# Designing a nanobody against an inorganic pyrophosphatase

The target is an inorganic pyrophosphatase from Actinomycetes.

Target sequence: MTGTSDRYFAALDELVGTSRVVIDRPAGTAHPRVPQAIYPLDYGYLDGTTGGDGDGIDVFVGVEEGLGVVGVLLTADVAKRDVEVKVLLDCSALEIVAARAFVSEVLEIGGVLVRRSPEREQAG

Starting nanobody, numbered sequentially along the chain: QVQLVESGGALVQPGGSLRLSCAASGFTLNSSASRWYRQAPGKEREWVAGMNEVIGSTSYEDSVKGRFTISRDDARNTVYLQMNSLKPEDTAVYYCNVRNGQDYWGQGTQVTVSS

Every structure and binding effect here is a computer prediction, not a measurement.

## Variant 1

Q: Would mutating valine 54 to leucine and isoleucine 55 to valine, both in the binder's CDR2, compromise its hold?

A: Unlikely; the hold is predicted to tighten. Position 54 keeps the target's Ala27 but loses Pro40, while 55 keeps Pro40 and Ala98 but loses Leu94 and Glu95. The binder's Arg99 also gives up a salt bridge to Asp42. The gain may come from neighbors: its Asn52 now meets Val63, Ser57 hydrogen-bonds to Ser92, and Asn100 reaches Pro26. Both mutations enter the parent, the best design so far.

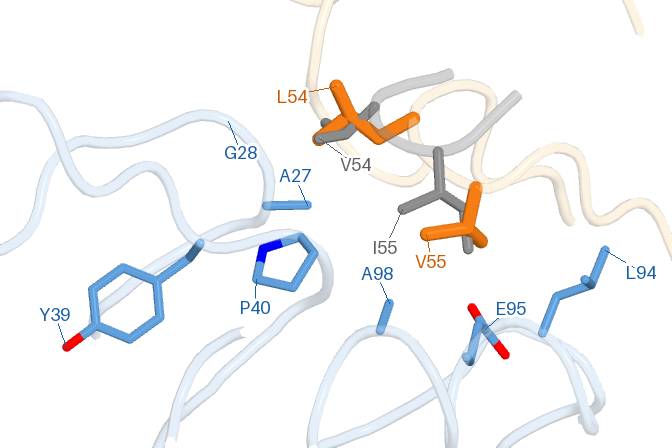
Valine 54 to leucine and isoleucine 55 to valine (old side chains gray, new orange), with target Ala27, Pro40, Leu94 and Ala98 in blue. Here and below, any dashes link polar atoms that lie close in one sampled model; the text follows the consensus of the predictions, so the two can differ.

## Variant 2

Q: Is it worth changing glycine 50 to methionine in CDR2 and arginine 99 to phenylalanine in CDR3?

A: Probably not; predicted binding falls sharply. In the parent, Gly50 grazes the target's Val63 and Arg99 rests against Ile23. The variant has no reliable pose, so neither mutation can be singled out, and both are dropped.

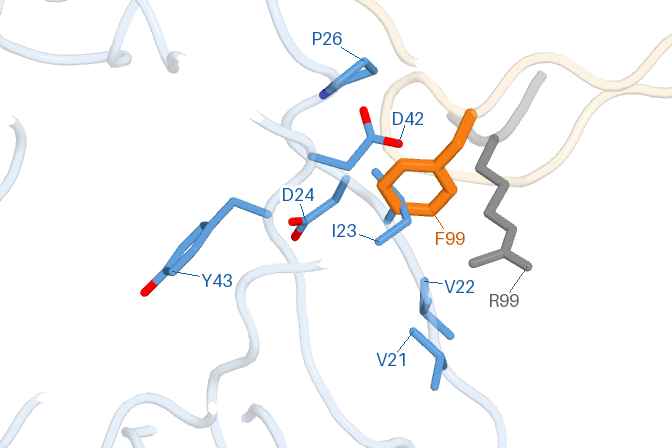
Arginine 99 to phenylalanine, overlaid on the parent's pose near target Ile23 and Asp42.

## Variant 3

Q: After mutating asparagine 52 to arginine in CDR2, does binding go down?

A: Yes, predicted binding goes far down, with no dependable pose. Asn52 hydrogen-bonds to the target's Pro40 backbone and Glu95, and touches Val63. Arginine could in principle pair with glutamate, but is probably too long to replace this compact link. Asparagine stays.

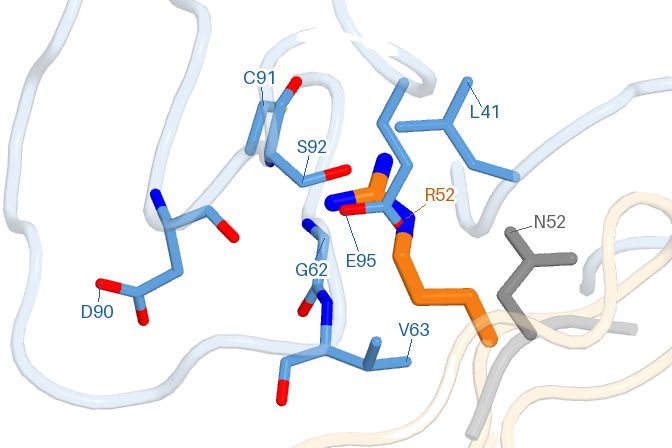
Asparagine 52 to arginine, overlaid on the parent's pose near target Val63 and Glu95.

## Variant 4

Q: Is serine 32 to valine, in CDR1, likely to harm binding?

A: Yes, likely harmful, so serine stays. Both residues only brush the target's Ala27, but in CDR3 the binder's Asn100 loses Pro26 and Gly101 loses its backbone hydrogen bond with Ile23. Valine's branching close to the backbone may disturb that loop.

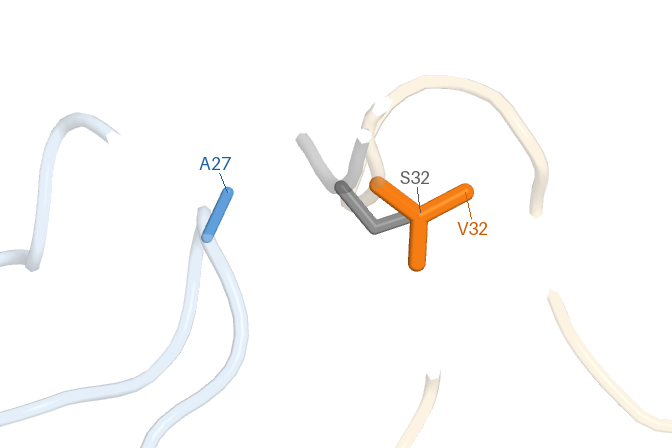
Serine 32 to valine, beside target Ala27.

## Variant 5

Q: Would serine 31 to phenylalanine in CDR1, with arginine 99 to leucine, weaken the hold?

A: Yes, likely severely, and the parent stands. Ser31 skims the target's Ala27 and Gly28, and Arg99 lies against Ile23. Leucine might seem a natural partner for isoleucine, but no convincing pose emerges to show which mutation hurts.

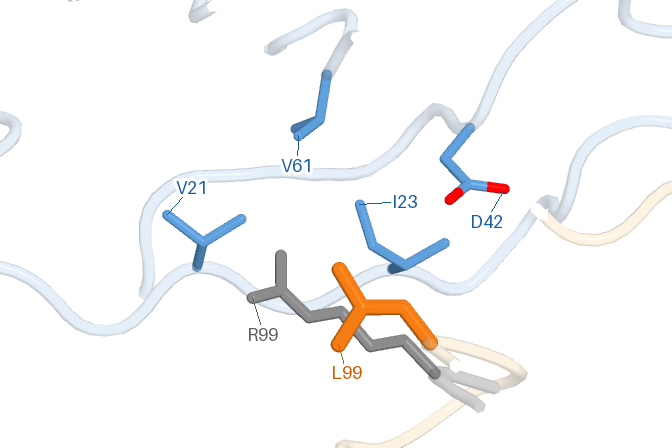
Arginine 99 to leucine, near target Val21, Ile23 and Asp42.

## Variant 6

Q: What about serine 57 to leucine in CDR2: worth it?

A: Probably, yes; a gain in binding is predicted. Serine hydrogen-bonds to the target's Ser92 and touches Glu95. Leucine gives up that bond, keeps Glu95 and reaches Val63. The binder's Arg35 also gains Val63, while Asn52 loses it along with its bond to Glu95. Covering nonpolar surface seems to outweigh the lost hydrogen bonds, and Leu57 joins the parent.

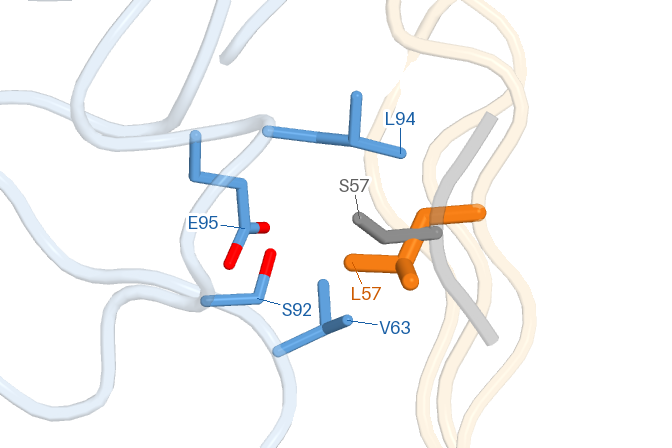
Serine 57 to leucine, among target Val63, Ser92, Leu94 and Glu95.

## Variant 7

Q: With serine 32 to alanine and serine 59 to aspartate, does binding drop?

A: Yes, the predicted drop is steep, and the pose is uncertain. Ser32 hardly touches the target's Ala27, whereas Ser59, in CDR2, lies against Glu64 and hydrogen-bonds to it. Aspartate would put like charges together, a plausible cause, though alanine may contribute. Neither is kept.

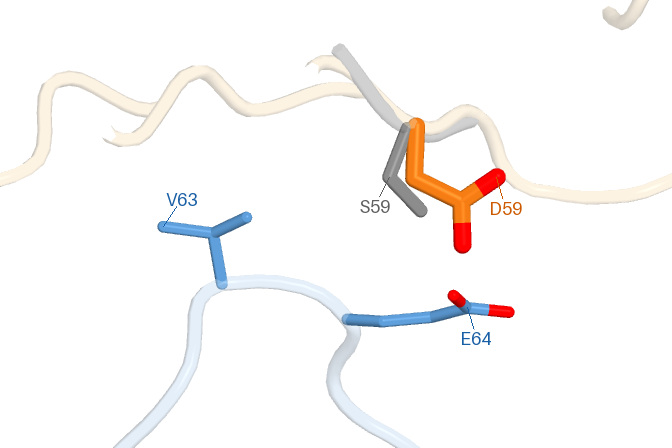
Serine 59 to aspartate, overlaid on the parent's pose by target Val63 and Glu64.

## Variant 8

Q: Is arginine 99 to tyrosine likely to be harmful?

A: Yes, likely very harmful, with no trustworthy pose. Arg99 sits against the target's Ile23, near the acidic Asp42. This single mutation suggests that a rigid, neutral ring cannot supply arginine's flexible reach or positive charge. Arginine stays.

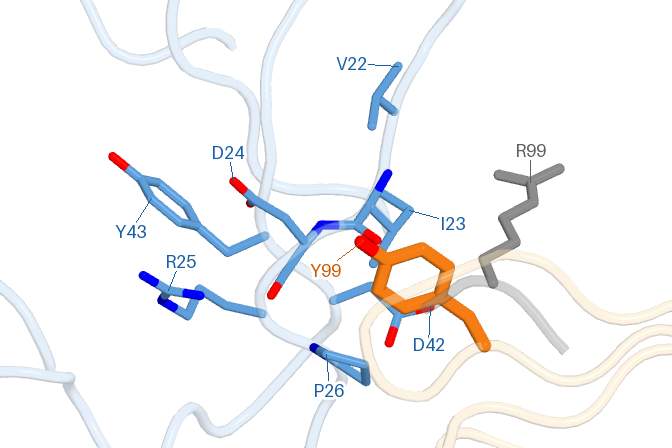
Arginine 99 to tyrosine, overlaid on the parent's pose near target Ile23, Asp24 and Asp42.

## Variant 9

Q: Would serine 59 to glycine loosen the binder's grip?

A: Yes, the predicted grip is far weaker, and the binder cannot be placed reliably. Glycine removes the side chain that touches and hydrogen-bonds to the target's Glu64, and makes the backbone more flexible. Either effect could matter; the mutation is discarded.

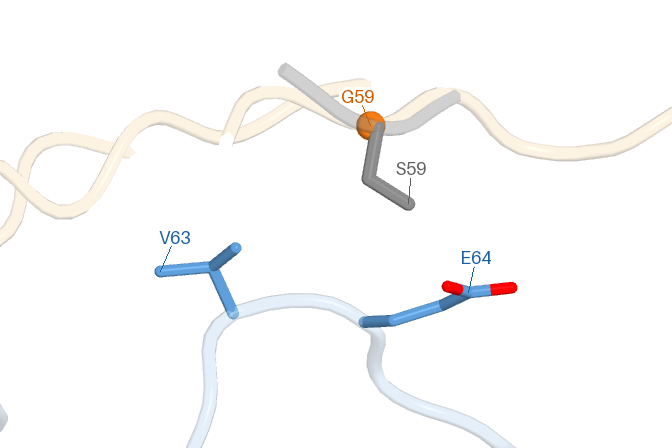
Serine 59 to glycine, overlaid on the parent's pose by target Val63 and Glu64.

## Variant 10

Q: Are serine 32 to arginine and serine 59 to proline worth trying?

A: Probably, yes; binding is predicted to improve. Where Ser32 only grazes the target's Ala27, arginine reaches Pro26. Pro59 sacrifices the hydrogen bond to Glu64 but fits against both Glu64 and Val63, so that bond appears dispensable. The binder's Asn52 recovers Val63 and its bond to Glu95, Leu57 trades Val63 for Leu94, and Arg35 loses Val63. The credit cannot be divided, and both mutations carry forward.

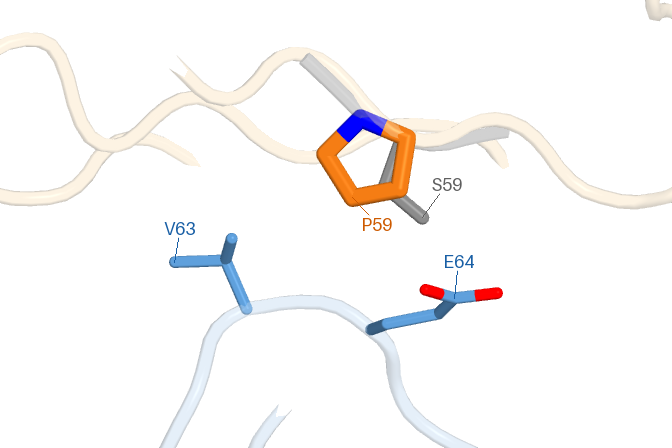
Serine 59 to proline, beside target Val63 and Glu64.

## Variant 11

Q: After asparagine 52 to leucine and arginine 99 to serine, does binding go down?

A: Yes, a long way in the prediction, leaving no credible pose. Leucine's side chain cannot make Asn52's hydrogen bonds to the target's Pro40 and Glu95. Serine is probably too short to replace Arg99, which now bonds to the Val21 backbone as well as touching Ile23. Either loss could be responsible, and the parent stands.

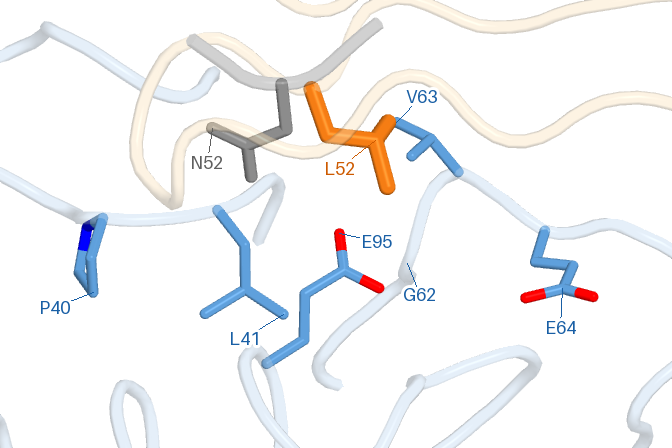
Asparagine 52 to leucine, overlaid on the parent's pose near target Pro40, Val63 and Glu95.

## Variant 12

Q: Is valine 55 to histidine likely to hurt binding?

A: Yes, likely badly, and the pose becomes unreliable. Val55 sits lightly among the target's Pro40, Leu94, Glu95 and Ala98. This mostly nonpolar niche accommodates isoleucine or valine, but a polar ring may fit poorly. Valine stays.

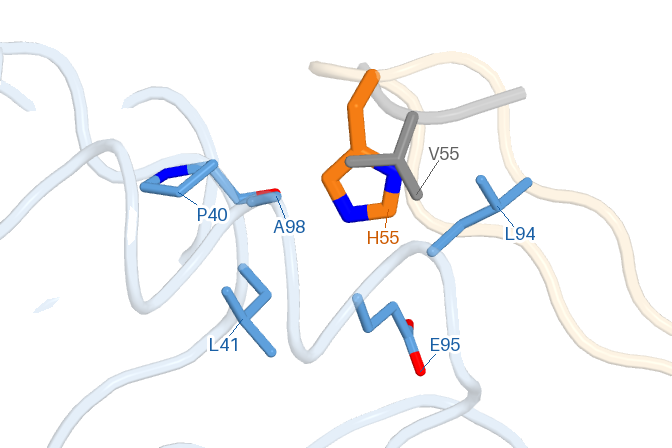
Valine 55 to histidine, among target Pro40, Leu94, Glu95 and Ala98.

## Variant 13

Q: Would arginine 32 to lysine, with leucine 57 to tyrosine, compromise the hold?

A: Unlikely; the hold probably stays about the same. Lysine keeps arginine's contact with the target's Pro26. Tyrosine keeps Leu94, loses Glu95, adds Val63 and Ser92, and hydrogen-bonds to Glu64. The binder's Arg35 regains Val63, but Asn52 loses its bond to Glu95. Gains and losses may cancel, and the parent is retained.

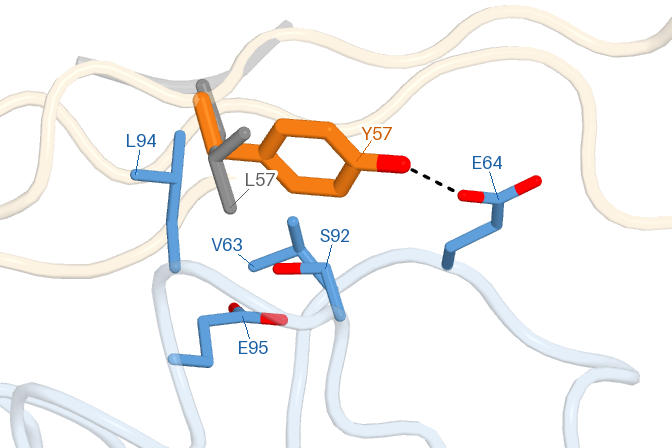
Leucine 57 to tyrosine, near target Val63, Glu64, Ser92 and Leu94.

## Variant 14

Q: Is it worth changing arginine 35 to leucine in CDR1 and arginine 99 to histidine?

A: Probably not; a large loss of binding is predicted, with no clear pose. Arg35 forms a salt bridge with the target's Asp42 and bonds to the Gly62 backbone, while Arg99 holds Val21 and Ile23. Removing two positive charges from an acidic surface is plausibly costly, though their shares are unknown. Both arginines stay.

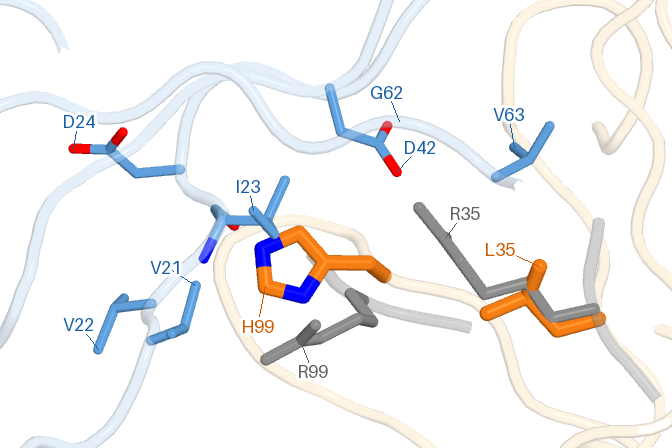
Arginine 35 to leucine and arginine 99 to histidine, overlaid on the parent's pose near target Ile23, Asp42 and Gly62.

## Variant 15

Q: Does binding decline after serine 31 to proline?

A: Yes, predicted binding declines sharply, so serine stays. Ser31 only skims the target's Ala27 and Gly28, whereas proline settles against Gly28. These contacts do not explain the loss; proline's restricted backbone may strain CDR1.

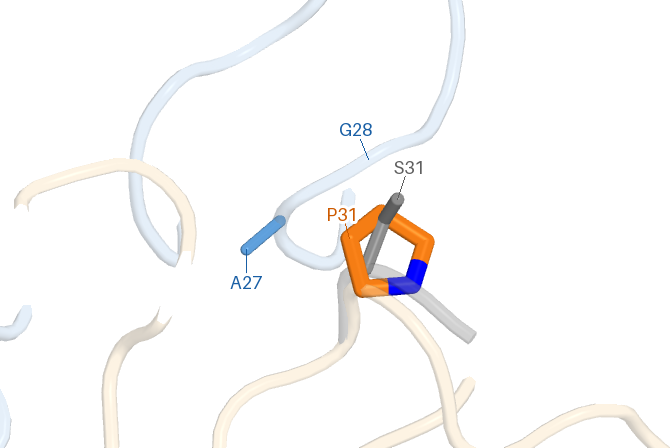
Serine 31 to proline, beside target Ala27 and Gly28.

## Variant 16

Q: Is alanine 33 to phenylalanine in CDR1, with arginine 99 to tyrosine, likely to be harmful?

A: Yes, likely very harmful, without a reliable pose. Ala33 lightly touches the target's Ala27, Asp42 and Val63, where a ring might crowd. But tyrosine in place of Arg99, the partner of Val21 and Ile23, already fares badly alone, so phenylalanine's effect is unclear. Both are dropped.

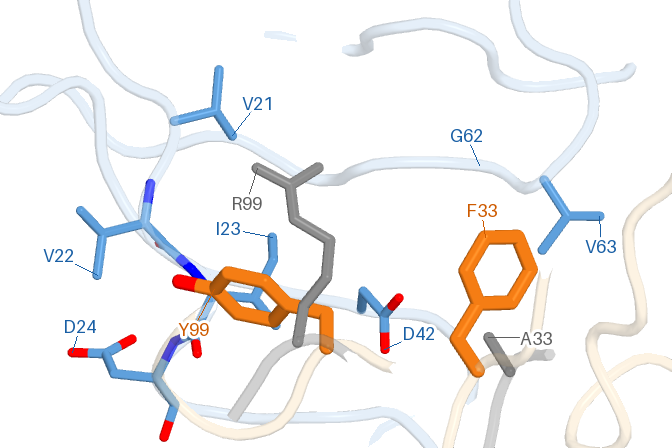
Alanine 33 to phenylalanine and arginine 99 to tyrosine, overlaid on the parent's pose near target Ile23, Asp42 and Val63.

## Variant 17

Q: Would leucine 57 to isoleucine weaken the hold?

A: Unlikely; little change is expected. Isoleucine keeps leucine's contacts with the target's Leu94 and Glu95 and adds Val63, while the binder's Val55 closes on Pro40. Either hydrophobic shape seems to serve, and the parent keeps leucine.

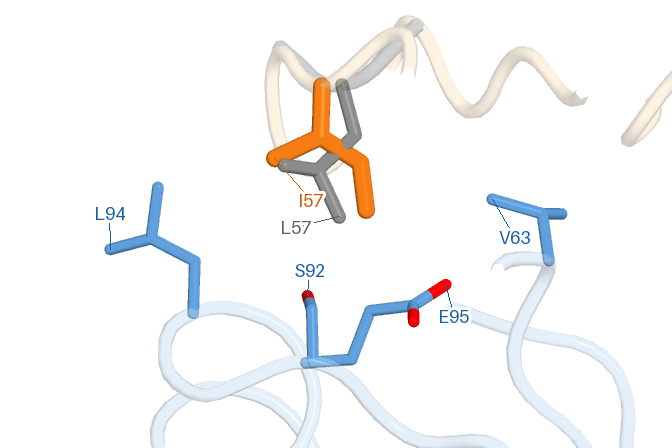
Leucine 57 to isoleucine, among target Val63, Leu94 and Glu95.

## Variant 18

Q: How about glycine 50 to lysine and leucine 54 to methionine: worth it?

A: Probably not; predicted binding falls heavily, and neither is kept. Where glycine grazes the target's Val63, lysine presses against it and forms a salt bridge with Glu65. Methionine adds Gly28 and Ile38 to leucine's Ala27 and Pro40, and the binder's Leu57 gains Val63. However, its Tyr37 loses both packing and hydrogen bond with Glu65, and Arg35 loses its bond to Gly62. The new contacts may displace more valuable ones, though neither mutation is tested alone.

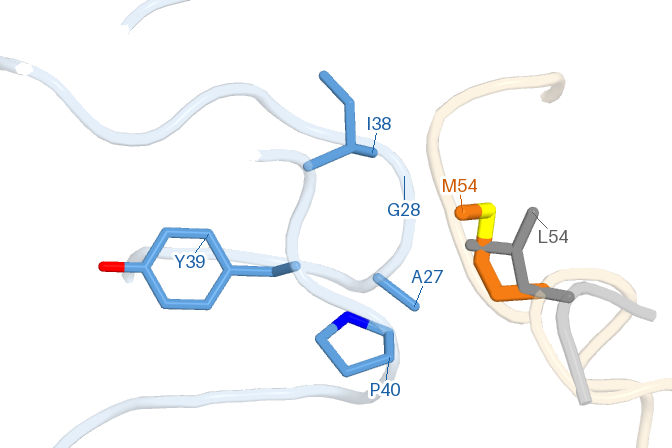
Leucine 54 to methionine, near target Ala27, Gly28, Ile38 and Pro40.

## Variant 19

Q: After arginine 32 to histidine and glycine 50 to phenylalanine, does binding go down?

A: Yes, far down in the prediction, with no dependable pose. Histidine may fall short of the target's Pro26, which Arg32 touches, and phenylalanine may lack room where Gly50 grazes Val63. The effects cannot be separated, and the parent stands.

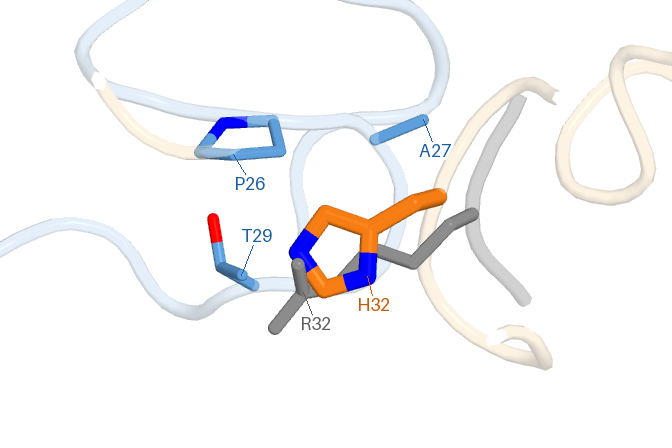
Arginine 32 to histidine, overlaid on the parent's pose near target Pro26, Ala27 and Thr29.

## The best design

Variant 10 is the best overall, with a confidently modelled interface and far better predicted binding than the start. It carries Arg32, Leu54, Val55, Leu57 and Pro59.

Final sequence: QVQLVESGGALVQPGGSLRLSCAASGFTLNSRASRWYRQAPGKEREWVAGMNELVGLTPYEDSVKGRFTISRDDARNTVYLQMNSLKPEDTAVYYCNVRNGQDYWGQGTQVTVSS

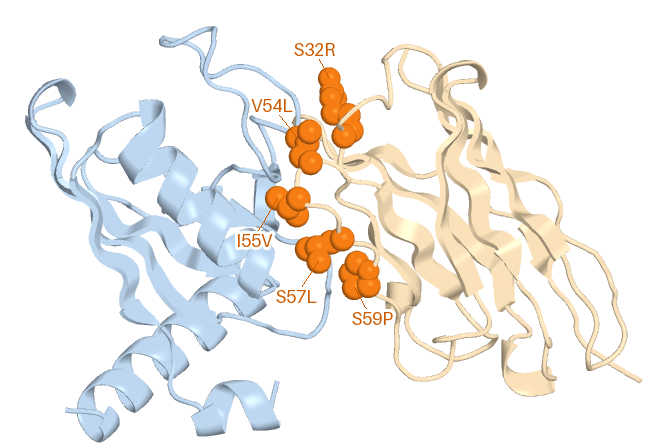
The whole final complex, target pale blue and binder pale orange, with side chains that differ from the start as orange spheres.

## What this target wants

The predictions favor keeping a polar core on the binder. Arg35 pairs with the target's Asp42, compact Asn52 bridges Pro40 and Glu95, and Arg99 and Gly101 hold the strand at Val21 and Ile23. In the framework, Tyr37 bonds to Glu65 and Trp47 to the Val63 backbone, although neither is mutated here.

Around that core, they favor aliphatic side chains in CDR2: leucine at 54 against the target's Ala27 and Pro40, valine at 55, and leucine or isoleucine at 57 against Leu94 and Glu95. Proline at 59, against Val63 and Glu64, is favored together with a long, basic side chain at 32 that reaches Pro26.

They disfavor proline at 31, valine at 32, arginine at 52, histidine at 55, glycine at 59 and tyrosine at 99. Paired mutations also warn, less conclusively, against other replacements of Arg99, any enlargement of Gly50, and an acid facing the target's Glu64. Extra contacts alone do not predict better binding, particularly when they cost the core its hydrogen bonds.